The target is a DUF4488 domain-containing protein from Chitinophagaceae.

Target sequence: MKSLITITIFCLFATIATAQKLTPNNLKVLEGAWVGTLTYLDYVSGKPFTMPANTTYQQSANNPNIYLRSIGYSTEPHANQKDSMIISCDGTMLDDYKIISKKQLANGILEIVSEKKGIDGNDNKPALMRRIFTITNNTFTNKKEVLFDGSDKWLLRHTYSFTKQ

Starting minibinder: SDEVMREYFRLVDELVEAYNEYDENDEEAKEILYEKLKEMKKLVKENVLPVEDALPLRQKLKQIKEKASESEKIVKVVDEALSYL

A model of the two together, with the target as the first chain:
């Protein structure tokens, strides 16, 4: 009880949001069960490889900034996992990615772009990594792209594509 | 960590090259693939990869196992690496 009150008060102090911040309510559309696919490039052929995926989201009863997540892969069940997706108290981060934009588009479409610096690909090749969430009432995609230092072209690494069950 | 992921991507590139050059009648090609698989096995035994990297690696290891199915030692090292993923 005291911890819930403390967390709530702390989060309220974090807010004079402009368009570059998430609130917990922004992600409630994700709640429920989703079925779809993961697509990534095969290392040898460079061509897309697609496999089944499913996911669930549920906002934590104890902390509205936390969404409990499960991800399953029917053809690779060893990779099934449960984790959390976490909005920072000030709304500027989703997990360890910084929110770059949040756009409420027509027809209830929500687009969230977030970024993180990291390493991807060849040794010593720093990159800017971004995630692009596109969420409607019945579809959800999550793309990961990378932009290597010195490049002006984003490379698509993988796409999750889901439909609401 | 960043260091683990840099080593992982280097080993992936080397495994892809060794896979492409694999010939069951070329003992040097077999040994190169086997040595790279041992390096990858060590990496995945000692570290936990993010799922988004582990899934493509599992797929590649399965492809290697099929291409080199006549080599008992390559099949064994692939199965061991898969057991850590």

Every structure and outcome here is a computed view of the interface, and none comes from a laboratory measurement.

## Candidate 1

Does F9M+R58Q make this binder a better binder?

Result: No, it is predicted to be a worse one, so the starting design stays. Binder F9, in helix 1, rests against the target loop at D120 and G121, while R58, in helix 3, forms a salt bridge with target E76. The replacements remove an aromatic ring and a positive charge. Either could matter, but the candidate cannot be placed reliably on the target.

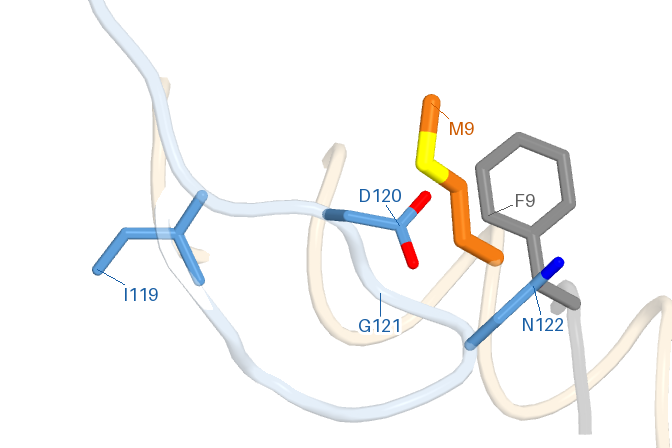
F9M near target I119, D120, G121 and N122, with the old side chain gray, the new one orange and target residues blue. These views use one predicted model apiece and draw its polar contacts as dashes; the discussion ignores those that don't recur across predictions.

## Candidate 2

Is binding better after S71D, or not?

Result: Not better; predicted binding is about the same, and the replacement is dropped. This binder loop position makes no lasting contact as serine or aspartate. Elsewhere, binder R6 gains a backbone hydrogen bond to target N124, while D2 and V16 lose touch with target I119 and Y43, respectively.

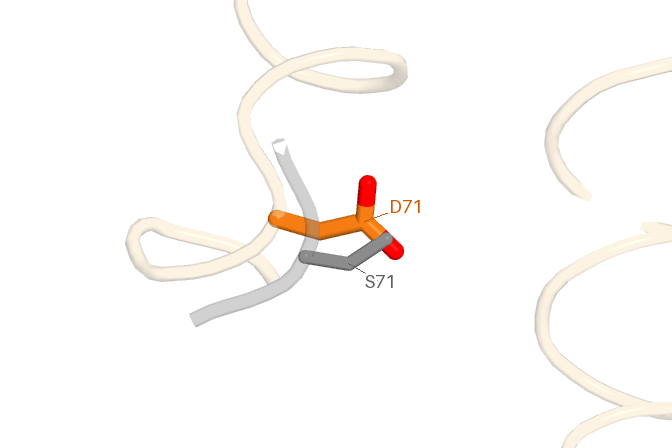
S71D, with no target residue near enough to draw.

## Candidate 3

True or false: E52Q+Q59N+Q63M makes the binder a weaker binder of the target.

Result: True, it is predicted to become weaker. In the starting helix 3, E52 pairs with target K144, Q59 lies against target F49, and Q63 hydrogen-bonds to target D42. The replacements respectively remove a charge, shorten a side chain and take away a polar amide. No dependable binding arrangement emerges to show which matters most.

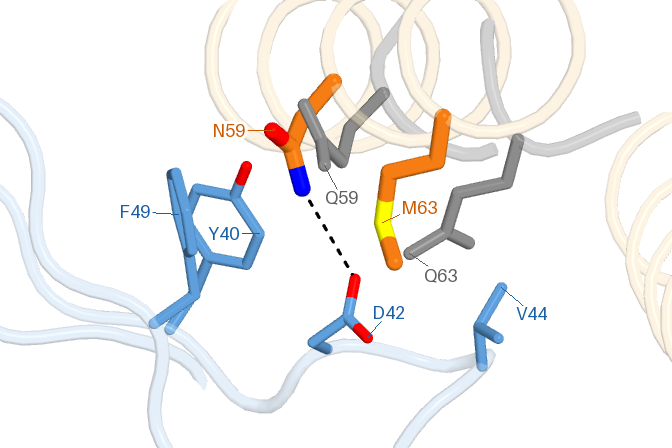
Q59N and Q63M beside target Y40, D42, V44 and F49.

## Candidate 4

Does L55A do anything to binding at all?

Result: Yes, it weakens predicted binding. Binder L55, in helix 3, nestles among target M51, Y73, E76 and A79. With alanine, the binder's position becomes uncertain. This lone replacement suggests that leucine's nonpolar bulk anchors the helix, filling space that a methyl group cannot.

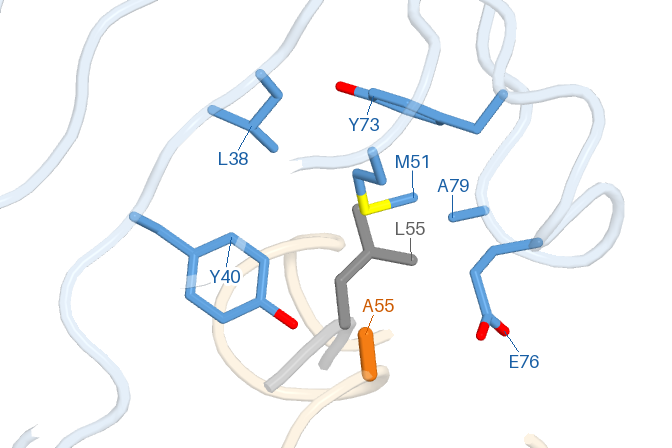
L55A among target L38, Y40, M51, Y73, E76 and A79.

## Candidate 5

Does E7K+E52A make this binder a better binder?

Result: No, a worse one, according to the prediction, and its placement is unreliable. Binder E7, in helix 1, has no regular target partner, whereas E52 reaches target K144 and H158. Losing glutamate's reach and charge is the likelier cause, though the charge reversal at position 7 could contribute.

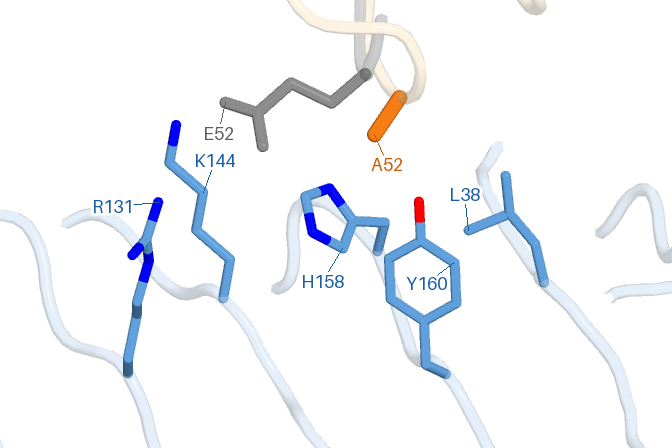
E52A near target L38, K144, H158 and Y160.

## Candidate 6

Is binding better after Y19H+R58M, or not?

Result: It is not; predicted binding is worse. Binder Y19, in helix 1, leans on target V44, and histidine offers a smaller, more polar ring. Methionine at 58 is long but cannot form a salt bridge with target E76. With no settled complex, the two effects cannot be separated.

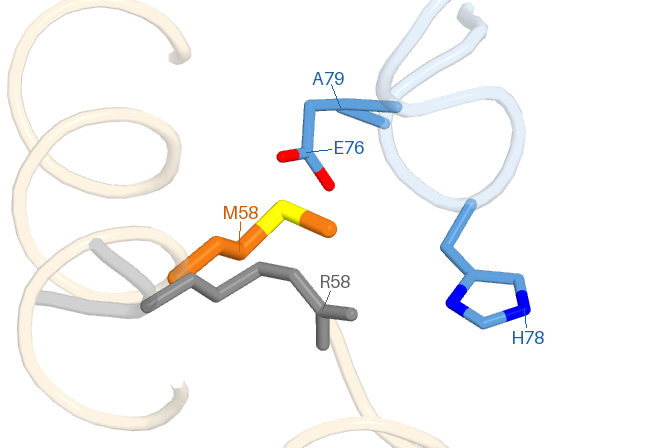
R58M beside target E76, H78 and A79.

## Candidate 7

True or false: F9W+L55E+Q59M makes the binder a weaker binder of the target.

Result: True, the prediction is weaker, with no trustworthy placement. L55E brings a negative charge to a largely nonpolar site that borders acidic target E76, a plausible mismatch. However, F9W also enlarges the ring beside target G121, and Q59M changes the side chain against target F49.

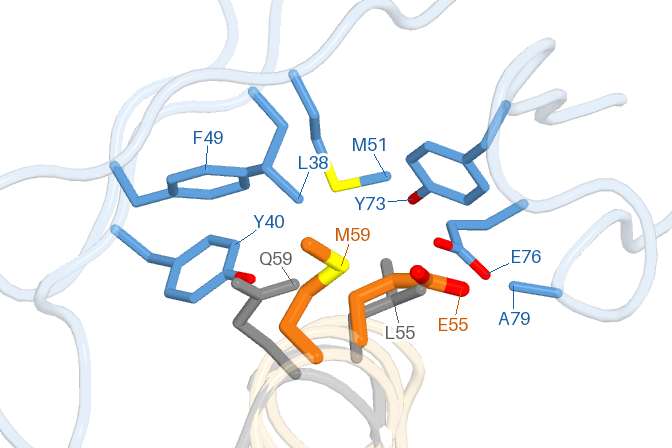
L55E and Q59M near target Y40, F49, M51, Y73 and E76.

## Candidate 8

Does I32E+P56A do anything to binding at all?

Result: Yes, it strengthens predicted binding, and this becomes the best design so far. Binder position 32, in helix 2, stays clear of the target. A56 sits against target Y40 and Y43, just as proline did. Nearby, binder E52 trades its salt bridge to target K144 for contact with L38 and Y160, including a hydrogen bond to Y160.

Alanine restores a backbone NH and may let helix 3 sit more comfortably, although neither replacement is tested alone.

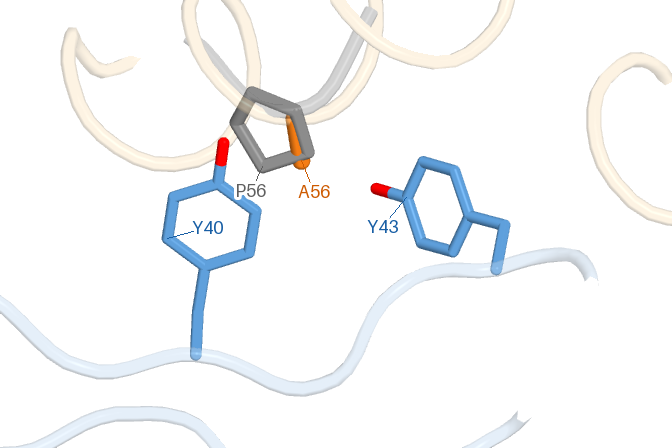
P56A against target Y40 and Y43.

## Candidate 9

Does Y19D+L57K+K62R make this binder a better binder?

Result: No, it is predicted to be a far worse one, and the model cannot settle where it sits. Y19D swaps the ring against target V44 for a short acid. L57K adds charge where helix 3 only grazes target Y43. K62R keeps the positive charge that pairs with target E76 but changes its shape. The first two look more disruptive, but all three remain suspects.

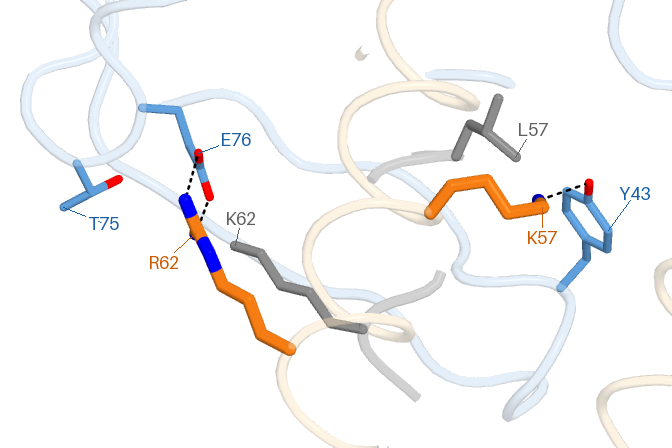
K62R and L57K near target Y43, T75 and E76.

## Candidate 10

Is binding better after Q59H+V77I, or not?

Result: No, predicted binding is far worse. Binder H59 loses glutamine's contact with target F49 and only brushes Y40. Position 77, in helix 4, stays off the interface. Binder R6, Y8 and D13 also lose hydrogen bonds to target N124, Y43 and N122, respectively, suggesting that the disturbance extends to helix 1.

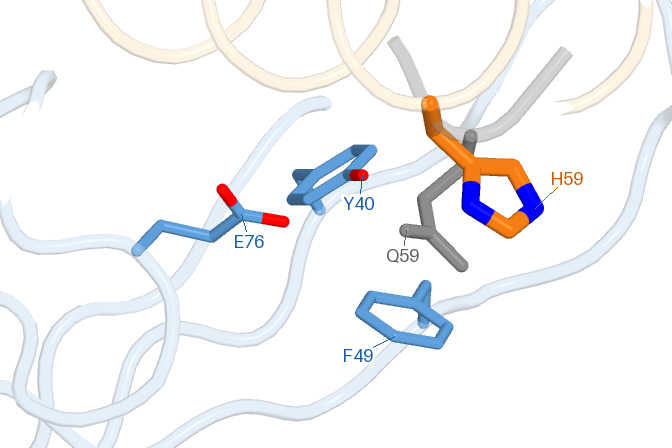
Q59H near target Y40, F49 and E76.

## Candidate 11

True or false: F9M+R58H makes the binder a weaker binder of the target.

Result: True, it is predicted to be much weaker, with no clear placement. In the best design so far, R58 pairs with target E76 and also touches and hydrogen-bonds to H78. Histidine is shorter and mostly uncharged, so it probably cannot do both jobs. F9M again removes the ring against target D120 and G121, leaving the blame unresolved.

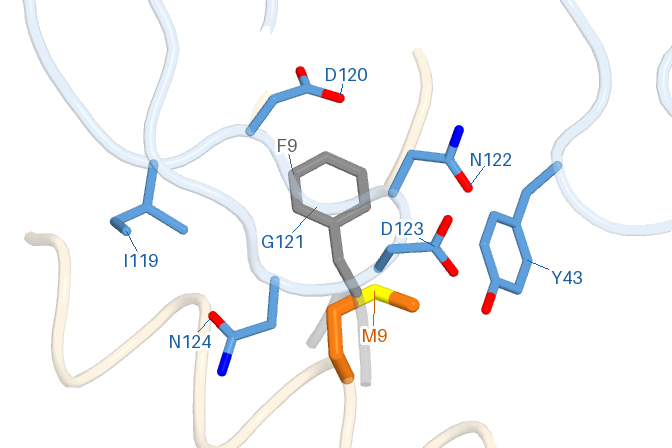
F9M beside target Y43 and the loop from I119 to N124.

## Candidate 12

Does Y19A+R58M do anything to binding at all?

Result: Yes, it greatly weakens predicted binding, and the complex is ill-defined. Alanine removes most of the side chain that meets target V44, while methionine lacks arginine's polar tip for target E76 and H78. Every replacement of binder R58 has accompanied a loss, though always alongside another change.

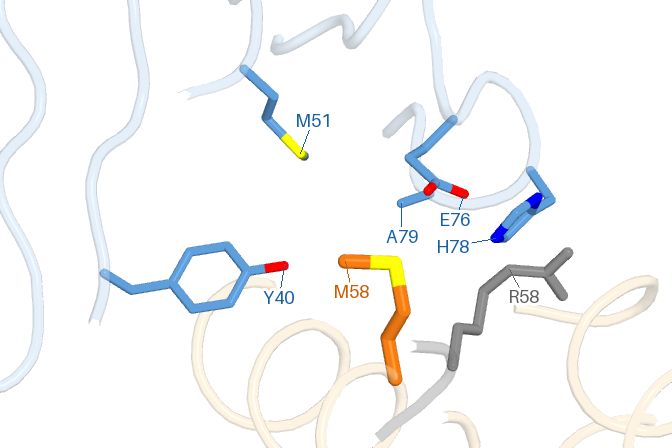
R58M near target Y40, M51, E76, H78 and A79.

## Candidate 13

Does R6Y+E52S+D53I make this binder a better binder?

Result: No, a far worse one in the prediction, with no reliable arrangement to inspect. Binder R6 touches target I119 and hydrogen-bonds to N124, which a rigid tyrosine may not manage. Serine at 52 is probably too short to span target L38, H158 and Y160. D53I makes a position that skims target Y43 nonpolar.

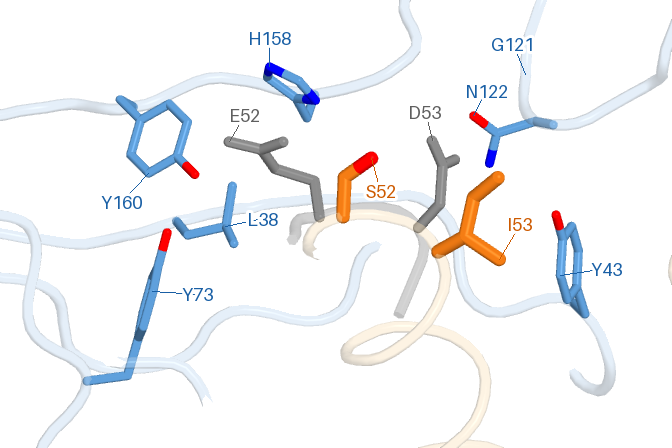
E52S and D53I near target L38, Y43, H158 and Y160.

## Candidate 14

Is binding better after K60L, or not?

Result: Better, yes, and by a large predicted margin, making this the best design so far. In helix 3, lysine lies against target Y43 and V44, whereas leucine keeps to Y43. Binder Q59 now also meets target Y40, and Q63 meets V44. The gain belongs to this single replacement, probably because leucine covers the aromatic ring without bringing a charge alongside it.

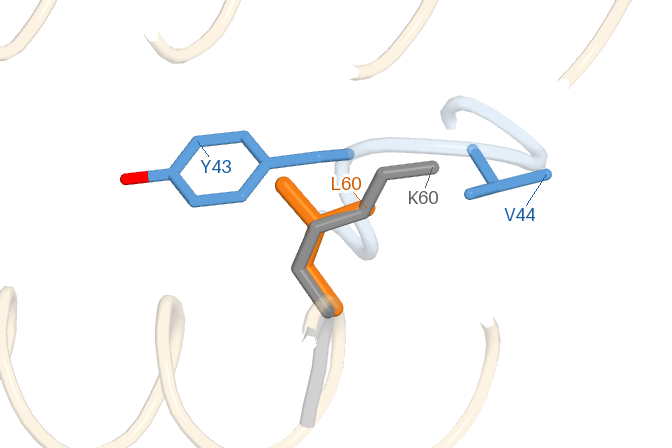
K60L beside target Y43 and V44.

## Candidate 15

True or false: V77I makes the binder a weaker binder of the target.

Result: False; its predicted binding barely shifts, and V77 stays. Neither side chain has a regular target partner. This hints that Q59H drove the loss in candidate 10, although that binder still had K60.

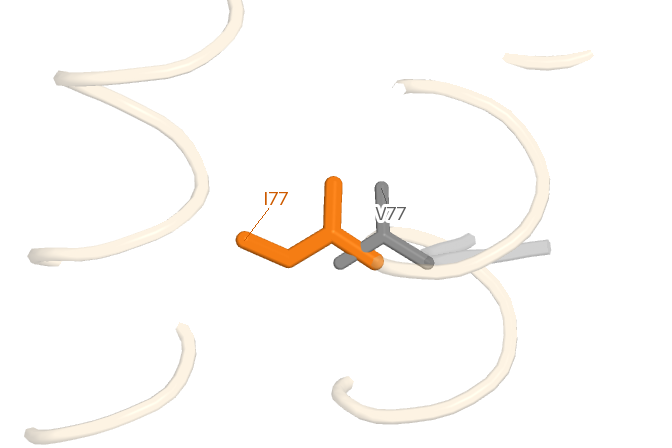
V77I, with no target residue close enough to show.

## Candidate 16

Does R6P+R10Y+L55V do anything to binding at all?

Result: Yes, it sharply weakens predicted binding, and the binder shifts on the target. P6 loses arginine's hydrogen bond to target N124 and meets G118, A127 and M129 instead. R10 only just reaches target N122, while Y10 lies against D120, K125 and F148 and hydrogen-bonds to the target backbone. V55 touches target Y40 and M51 but gives up Y73, E76 and A79.

Binder F9 leaves target D120 and G121 for V146 and F148, and binder E7 approaches the like-charged D120. The new contacts evidently do not make up for the lost ones, and both proline and valine suit a helix less well than the residues they replace.

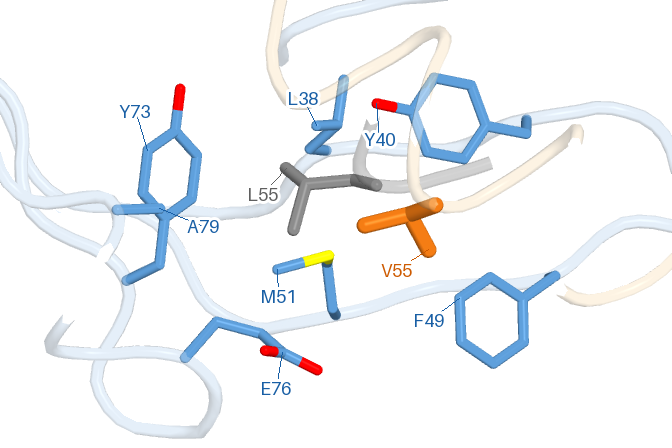
L55V among target Y40, M51, Y73, E76 and A79.

## Candidate 17

Does D53Y+Q59H+K73E make this binder a better binder?

Result: Yes, it is predicted to, and all three replacements are kept. Where D53 hardly reaches target Y43, Y53 hydrogen-bonds to target D120 and K144 and rests against R157. H59 retains contact with target Y40 and F49 and adds a hydrogen bond to D42. Binder position 73, in helix 4, remains off the interface. Binder D2 also gains a hydrogen bond to the backbone of target I119, and Y8 settles against target Y43.

Tyrosine's reach may explain the gain, but no candidate isolates it. Given candidate 10, histidine's fit at 59 seems to depend on the rest of the binder.

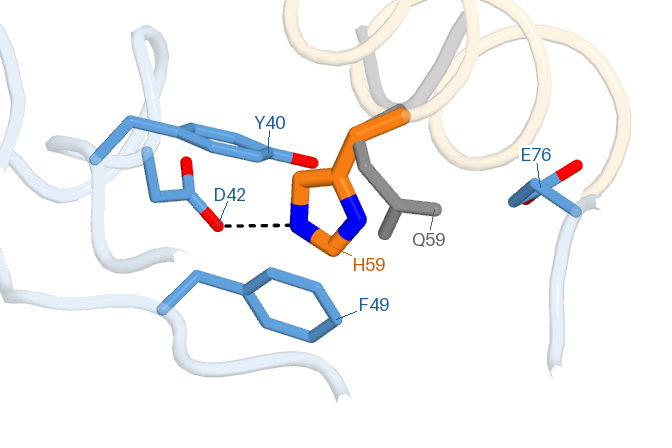
Q59H beside target Y40, D42, F49 and E76.

## What does this target want from a binder?

The best design overall is candidate 17, carrying I32E+D53Y+P56A+Q59H+K60L+K73E. It is predicted to bind far better than the start, with a confidently modelled interface.

Final sequence: SDEVMREYFRLVDELVEAYNEYDENDEEAKEELYEKLKEMKKLVKENVLPVEYALALRHLLKQIKEKASESEEIVKVVDEALSYL

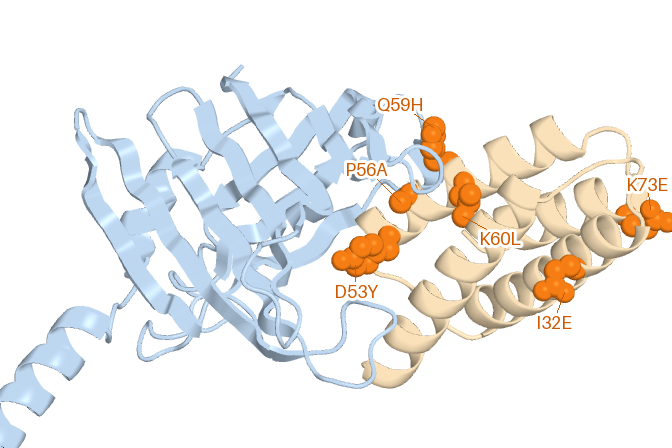
The final complex, with the target pale blue, the binder pale orange and side chains that differ from the start as orange spheres.

The predictions favor an interface carried by binder helices 3 and 1. The clearest evidence supports two leucines: L55 among target M51, Y73, E76 and A79, and L60 against target Y43.

Less directly, they favor a small, helix-friendly A56 against target Y40 and Y43, surrounded by side chains with reach and hydrogen-bonding ability. These are E52 for target Y160, Y53 for D120 and K144, and Q63 and, in this setting, H59 for D42. Positively charged R58 and K62 complement target E76.

In helix 1, the favored designs keep aromatic F9 against the target's D120 to N122 loop, Y8 against Y43 and Y19 against V44, with polar R6 and D13 bonding to N124 and N122.

The predictions argue against shrinking L55 or returning to lysine at 60. On evidence from combined replacements only, they also discourage charging position 55, neutralizing E52 or R58, replacing F9 or Y19, and putting proline at 6. The lone replacements away from the interface, S71D and V77I, offer no predicted gain.